# Shaping a minibinder for an Oribacterium FMN reductase-like protein

The binder covers a patch where a target helix lies beside several strands, forming a largely nonpolar surface with charged residues around its rim. The target is an NADPH-dependent FMN reductase-like domain-containing protein from Oribacterium, and the binder is a helical miniprotein of 91 residues.

Target sequence: MQVLIINGSPRKNGVTAAVLHRIEENLRGAGIEVLFYNLGEMKMSHCTGCNYCYRTGYCCMEDDAELLSKRIEEADGIVLGSPTYASNVSGLMKDFIDRGHFVIEQLLHKKYCITVASGENYGSQDTLKVLKNFESSEESCVIFRRKIERTAPN

Starting binder sequence: VEKKRKRKYKKKQKKIRKIMAKLFLKAKKLMKKPKDEKSIEEVMKMILKMFRRKVKKILDDDDEDDDVLKIVARFTFRKMLRQLLKQLKKQ

The structures and outcomes here are all computed, so they are plausible estimates and not measurements. Each round makes its replacements in the running best, which at first is the starting design.

## Round 1: Glu64→Pro and Ile71→Thr

Q: Is the variant with Glu64→Pro and Ile71→Thr predicted to improve on the running best?

A: No, it is a large step backward. In the binder's third helix, Glu64 forms salt bridges with target Arg22 and Arg146, while Ile71 rests against target Ile23, Ile114 and Ile143. With both replaced, the binder cannot be placed reliably on the target. Proline removes a charge and threonine brings a hydroxyl to a nonpolar patch, but this round cannot separate their effects.

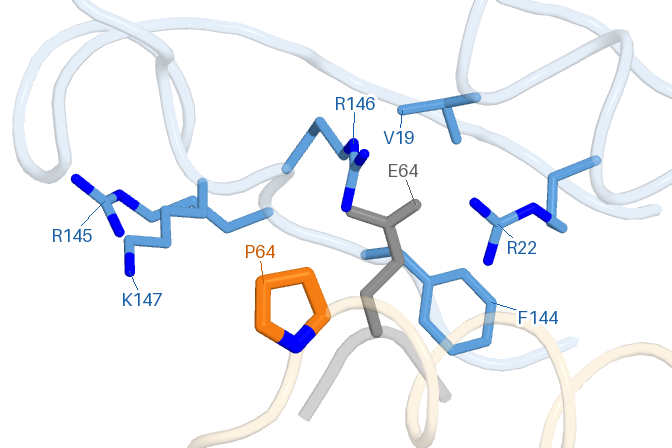
Glu64→Pro, with the old side chain in gray, the new one in orange, and target residues including Arg22 and Arg146 in blue. In every panel, a dashed line is a polar contact in that particular model; only those that persist from model to model count as bonds in the text.

## Round 2: Met44→Ile

Q: Does Met44→Ile compromise predicted binding?

A: No, it matches the running best. Neither side chain makes lasting contact with the target from this spot in the second helix, which may explain the tie. Met44 stays.

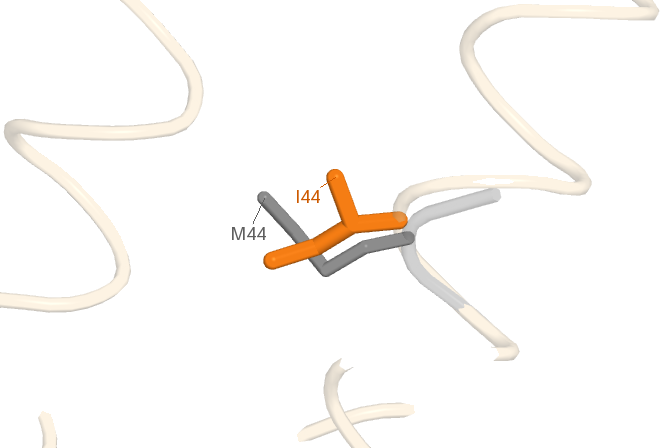
Met44→Ile, with no target residue near enough to draw.

## Round 3: Ile71→Phe

Q: Is Ile71→Phe harmful or helpful to the modelled complex?

A: Very harmful. Isoleucine fits against target Ile23, Ile114 and Ile143, whereas phenylalanine leaves the binder without a dependable placement. Both are hydrophobic, so the likely problem is the size and shape of the rigid ring. The starting design remains the running best.

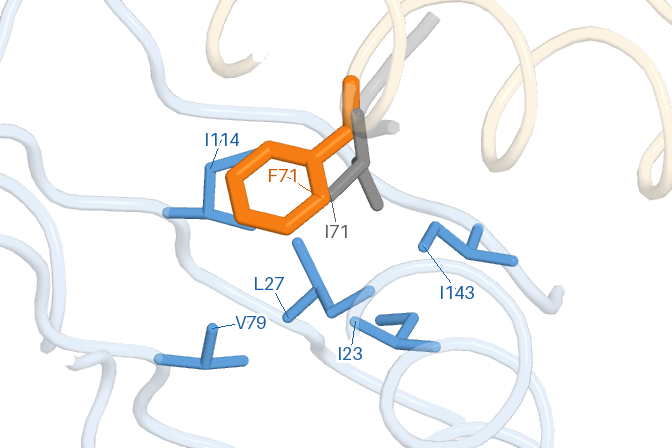
Ile71→Phe among target Ile23, Leu27, Val79, Ile114 and Ile143.

## Round 4: Asp62→Asn and Arg78→Tyr

Q: Do Asp62→Asn and Arg78→Tyr damage the interface?

A: No, they are predicted to benefit binding, and both are carried forward. In the third helix, Arg78 lies against target Tyr112 and pairs with target Glu139. Tyr78 gives up the salt bridge but touches both Tyr112 and Met1 of the target, which may suit an aromatic ring. In a binder loop, Asp62 grazes target Phe144, while Asn62 has no stable contact. Elsewhere, binder Arg74 gains target Ile114 and binder Lys70 leaves target Cys141. Neither replacement can be credited alone.

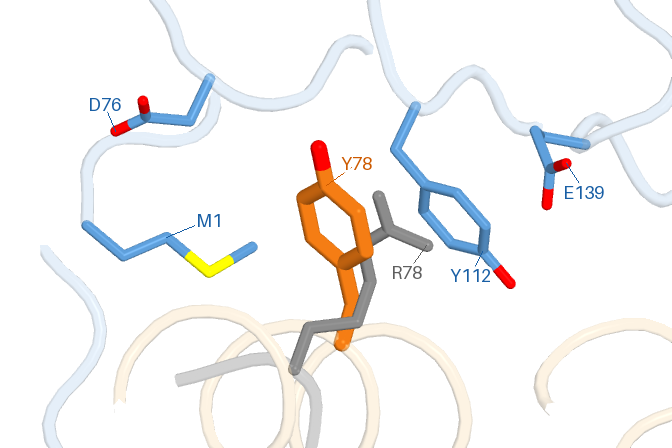
Arg78→Tyr beside target Met1, Asp76, Tyr112 and Glu139.

## Round 5: Lys45→His and Arg52→Lys

Q: Is the variant with Lys45→His and Arg52→Lys expected to bind more strongly than the running best?

A: No, it is equivalent and is not kept. In the second helix, His45 leans on target Glu139 as Lys45 does, but Lys52 loses the salt bridge that Arg52 makes to that glutamate. The bridge appears dispensable.

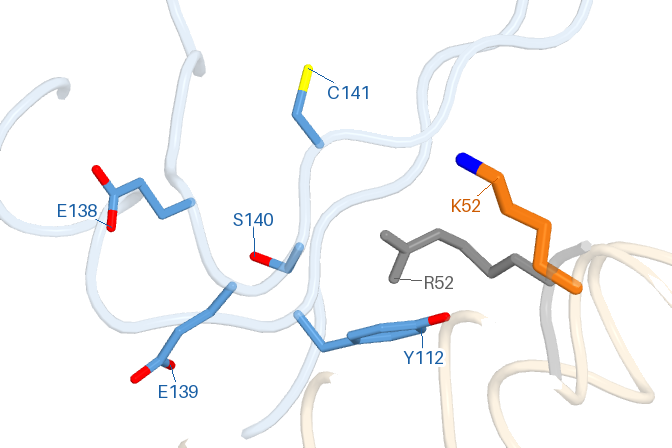
Arg52→Lys near target Tyr112, Glu138 and Glu139.

## Round 6: Lys70→Asn and Ile71→Met

Q: Do Lys70→Asn and Ile71→Met sacrifice predicted binding strength?

A: Yes, and the pair is dropped. Asn70 loses the faint contact that Lys70 has with target Val142 and Ile143. Met71 keeps target Ile23 and Ile114 and also reaches target Val79 and Val116, so wider contact does not guarantee a better design. A long, flexible chain may fit here less well than a compact, branched one, though Asn70 could share the blame.

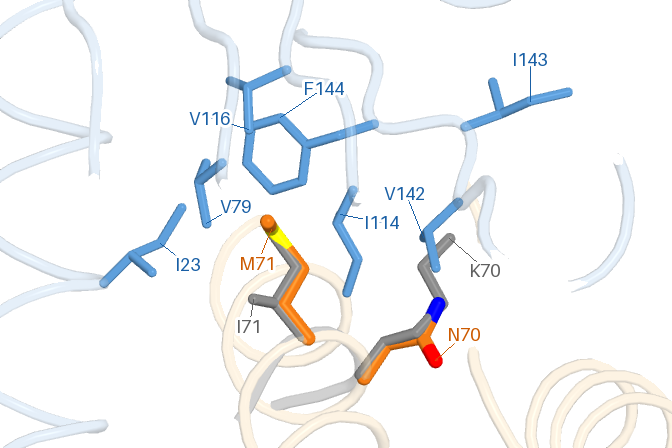
Ile71→Met and Lys70→Asn with target Ile23, Val79, Ile114, Val116 and Val142.

## Round 7: Asp67→Val

Q: Is Asp67→Val predicted to be an improvement?

A: Yes, and it joins the running best. Asp67, in the third helix, only skims target Ile143, Phe144 and Arg145, while Val67 settles against Phe144. A nonpolar side chain plausibly suits that ring better than a carboxylate, which is costly to remove from water. Binder Asn62, Glu64 and Lys79 also gain contact with target Arg145, Val19 and Ile32 respectively, while binder Val68 leaves target Asn26.

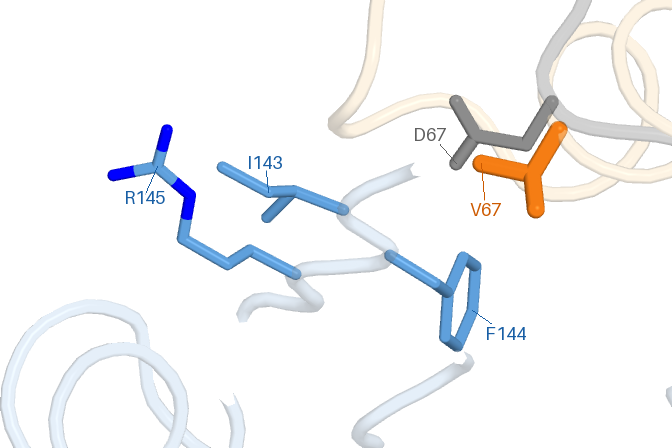
Asp67→Val beside target Ile143, Phe144 and Arg145.

## Round 8: Glu64→Pro

Q: Does Glu64→Pro on its own compromise computed binding?

A: No, it matches the running best, which keeps Glu64. Proline trades contact with target Val19 and Phe144, and a salt bridge to target Arg22, for contact with target Ile148. Nearby, binder Val67 shifts from target Phe144 to Ile143. The tie points to Thr71 as the likelier culprit in round 1, although the surrounding design has since changed.

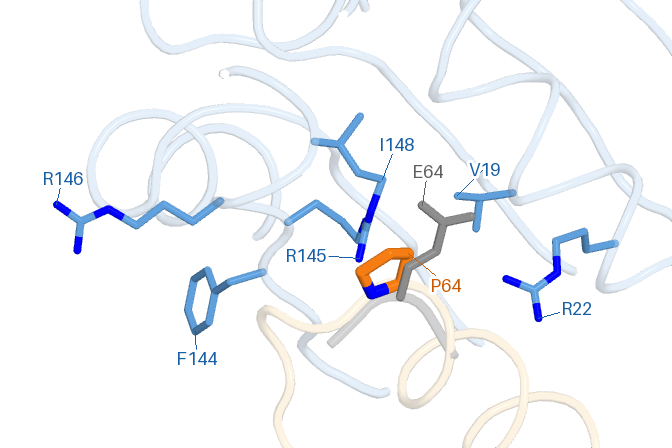
Glu64→Pro with target Val19, Arg22, Phe144 and Ile148.

## Round 9: Asp61→Glu and Asn62→Asp

Q: Are Asp61→Glu and Asn62→Asp harmful or helpful to the predicted complex?

A: Neither; they are roughly neutral and are not adopted. Asp61 touches target Ile143 and shares a backbone hydrogen bond with target Arg145, whereas Glu61 only brushes that strand. Binder residue 62 moves from target Arg145 to Arg146, and binder Lys70 and Ile71 pick up target Ile143. The loop seems able to sit in several comparable ways.

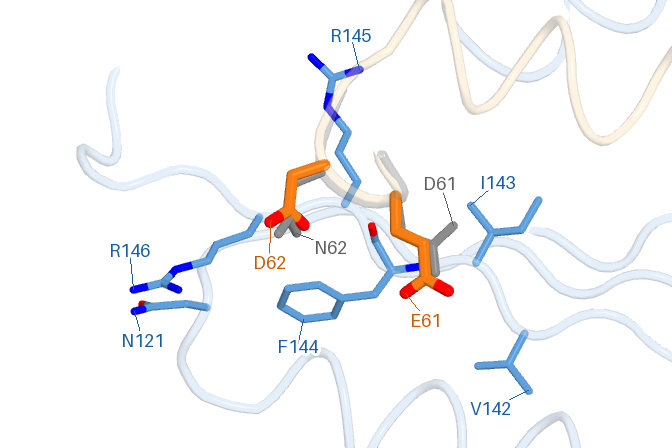
Asn62→Asp and Asp61→Glu near target Ile143, Phe144, Arg145 and Arg146.

## Round 10: Arg74→Pro

Q: Does Arg74→Pro damage the interface?

A: Yes, binding is expected to suffer, so Arg74 stays. The arginine hydrogen-bonds to target Tyr112 and to the backbone of target Glu139 and Cys141, while lying along target Tyr112, Ile114 and Val142. Proline still touches Tyr112 and Ile114 but makes none of those bonds. Their loss probably matters, and proline may also strain the third helix.

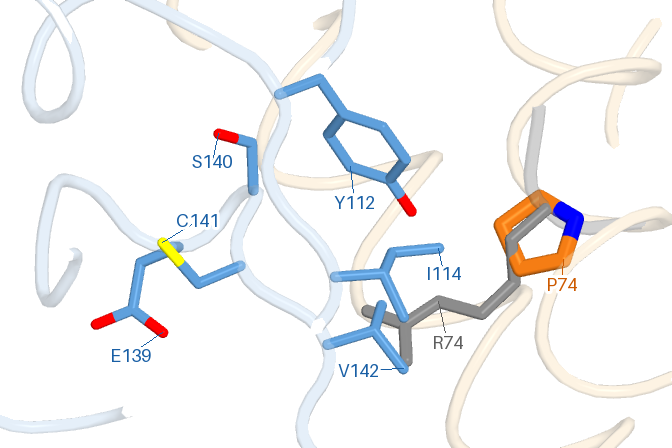
Arg74→Pro with target Tyr112, Ile114, Glu139 and Cys141.

## Round 11: Leu48→Lys and Arg82→Lys

Q: Do Leu48→Lys and Arg82→Lys give a stronger predicted binder?

A: No, a weaker one, and neither is kept. Leu48, in the second helix, just reaches target Tyr112, while Lys48 forms a salt bridge with target Glu139. In the third helix, Lys82 preserves the salt bridge of Arg82 to target Asp76 but not its close packing. Binder Arg52, Asn62 and Lys79 also lose contacts. The added charge pair seemingly cannot offset the lost packing, though either replacement could be responsible.

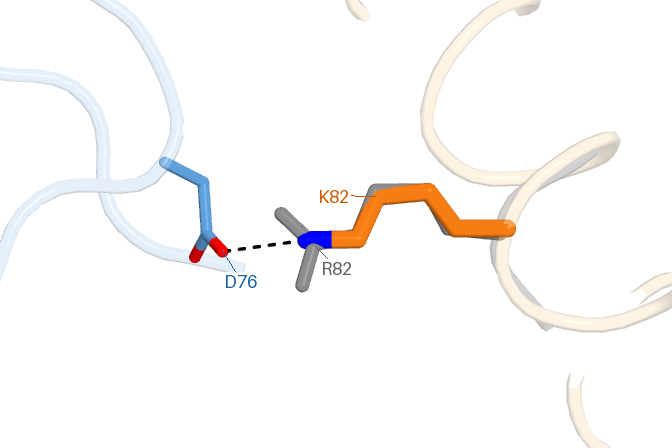
Arg82→Lys beside target Asp76.

## Round 12: Phe75→Met

Q: Does Phe75→Met sacrifice binding strength?

A: No, predicted strength is preserved, though Phe75 stays. From the third helix, the ring meets target Met1, Val3, Leu27, Gly77, Val79, Tyr112 and Ile114. Methionine retains all but Met1 and Val79, and binder Val72 gains target Ile23. A large nonpolar side chain appears sufficient even without a ring.

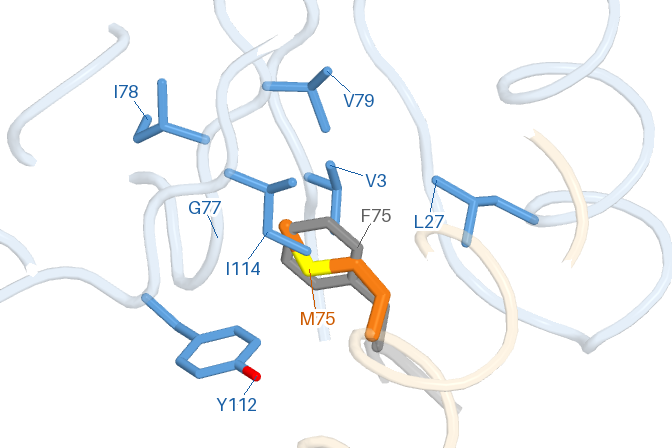
Phe75→Met among target Val3, Leu27, Val79, Tyr112 and Ile114.

## Round 13: Lys49→Tyr and Phe75→Val

Q: Are Lys49→Tyr and Phe75→Val predicted to improve on the running best?

A: No, they are a step backward and are discarded. Position 49, in the second helix, has no persistent target contact with either side chain. Val75 reaches only target Leu27, and binder Arg74 loses target Ile114. Valine is probably too short to fill the space that phenylalanine or methionine occupies, although Tyr49 is not tested separately.

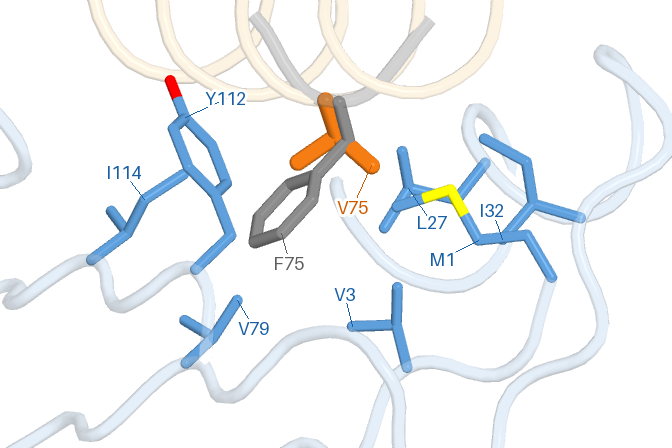
Phe75→Val among target Met1, Val3, Leu27, Tyr112 and Ile114.

## Round 14: Lys45→Arg

Q: Does Lys45→Arg compromise modelled binding?

A: No, it ties with the running best, and Lys45 remains. Both side chains are positive and only graze target Glu139, so the interface has little apparent reason to change.

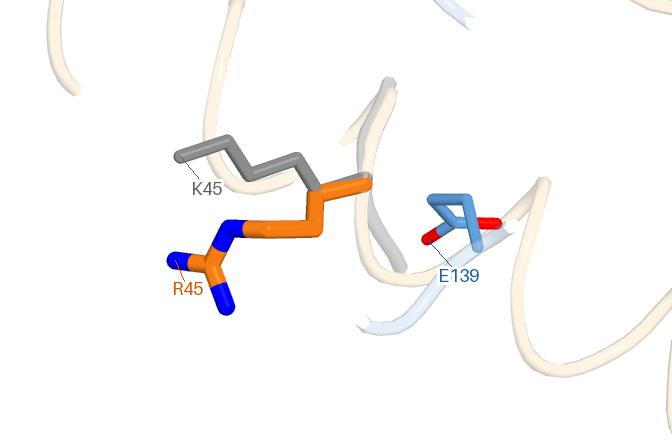
Lys45→Arg near target Glu139.

## Round 15: Lys70→Tyr and Ile71→Val

Q: Are Lys70→Tyr and Ile71→Val harmful or helpful to the computed complex?

A: Helpful, and both enter the running best. Lys70 rests on target Val142, whereas Tyr70 only brushes target Cys141. Val71 keeps target Ile23 and Ile114 but lets go of Val142. Valine preserves the branched, nonpolar character of isoleucine, yet the contacts do not explain the gain, and it belongs to the pair.

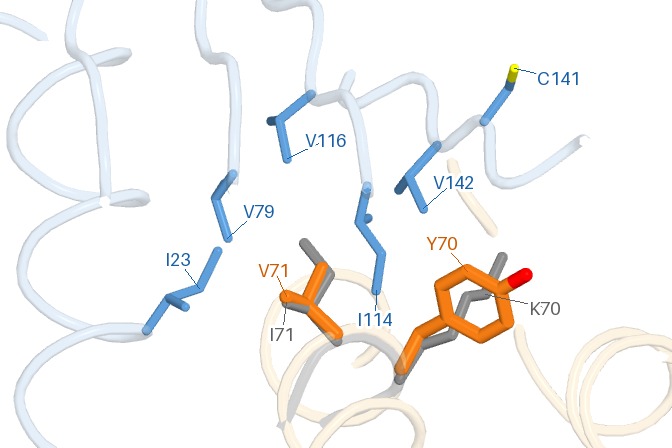
Ile71→Val and Lys70→Tyr with target Ile23, Ile114, Cys141 and Val142.

## Round 16: Glu41→Asp

Q: Does Glu41→Asp damage the interface?

A: No, binding is predicted to hold, and the running best is unchanged. Neither acid engages the target consistently from this site in the second helix. A salt bridge appears between binder Arg52 and target Glu139, without evident benefit.

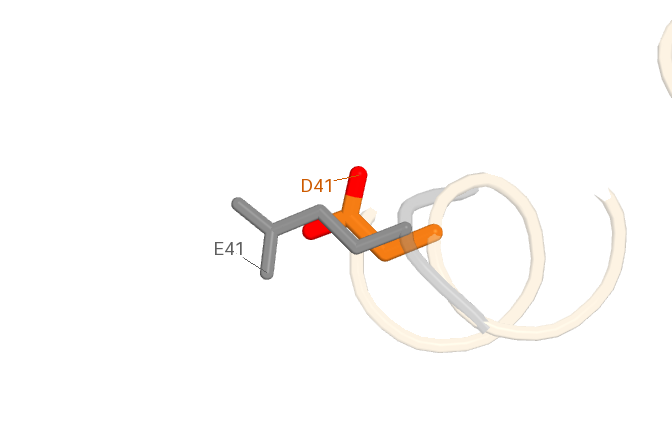
Glu41→Asp, with no target residue close enough to show.

## The resulting design

The overall best comes from round 15 and carries Asp62→Asn, Asp67→Val, Lys70→Tyr, Ile71→Val and Arg78→Tyr. It is predicted to be far better than the start, with a confidently modelled interface.

Final binder sequence: VEKKRKRKYKKKQKKIRKIMAKLFLKAKKLMKKPKDEKSIEEVMKMILKMFRRKVKKILDDNDEDDVVLYVVARFTFYKMLRQLLKQLKKQ

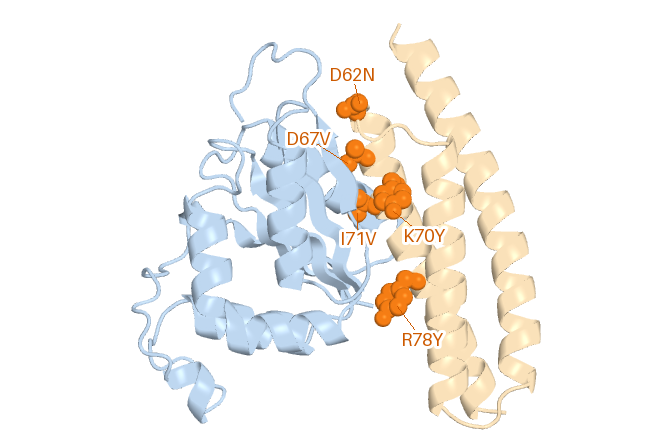
The whole final complex, with the target in pale blue, the binder in pale orange, and side chains that differ from the start as orange spheres.

## What this target wants from a binder

The predictions favor an interface carried by the binder's third helix, with nonpolar side chains sized to their sites. Position 71, facing target Ile23 and Ile114, does best with valine or isoleucine. Position 75 suits something larger, phenylalanine or methionine, to span target Val3, Leu27 and Tyr112. Valine is preferred to aspartate at 67, the only gain traced to a single replacement.

Around this core, the favored designs keep Arg74 hydrogen-bonded to target Tyr112 and Arg82 paired with target Asp76. Tyrosines at 70 and 78 each belong to a successful pair. The salt bridges from binder positions 52 and 64 seem optional, and the replacements tried at 41, 44, 45 and 61 make little difference.

The predictions argue against phenylalanine at 71 and proline at 74. Less directly, since they come paired with other changes, they also discourage threonine or methionine at 71, valine at 75, and lysines at 48 and 82 together.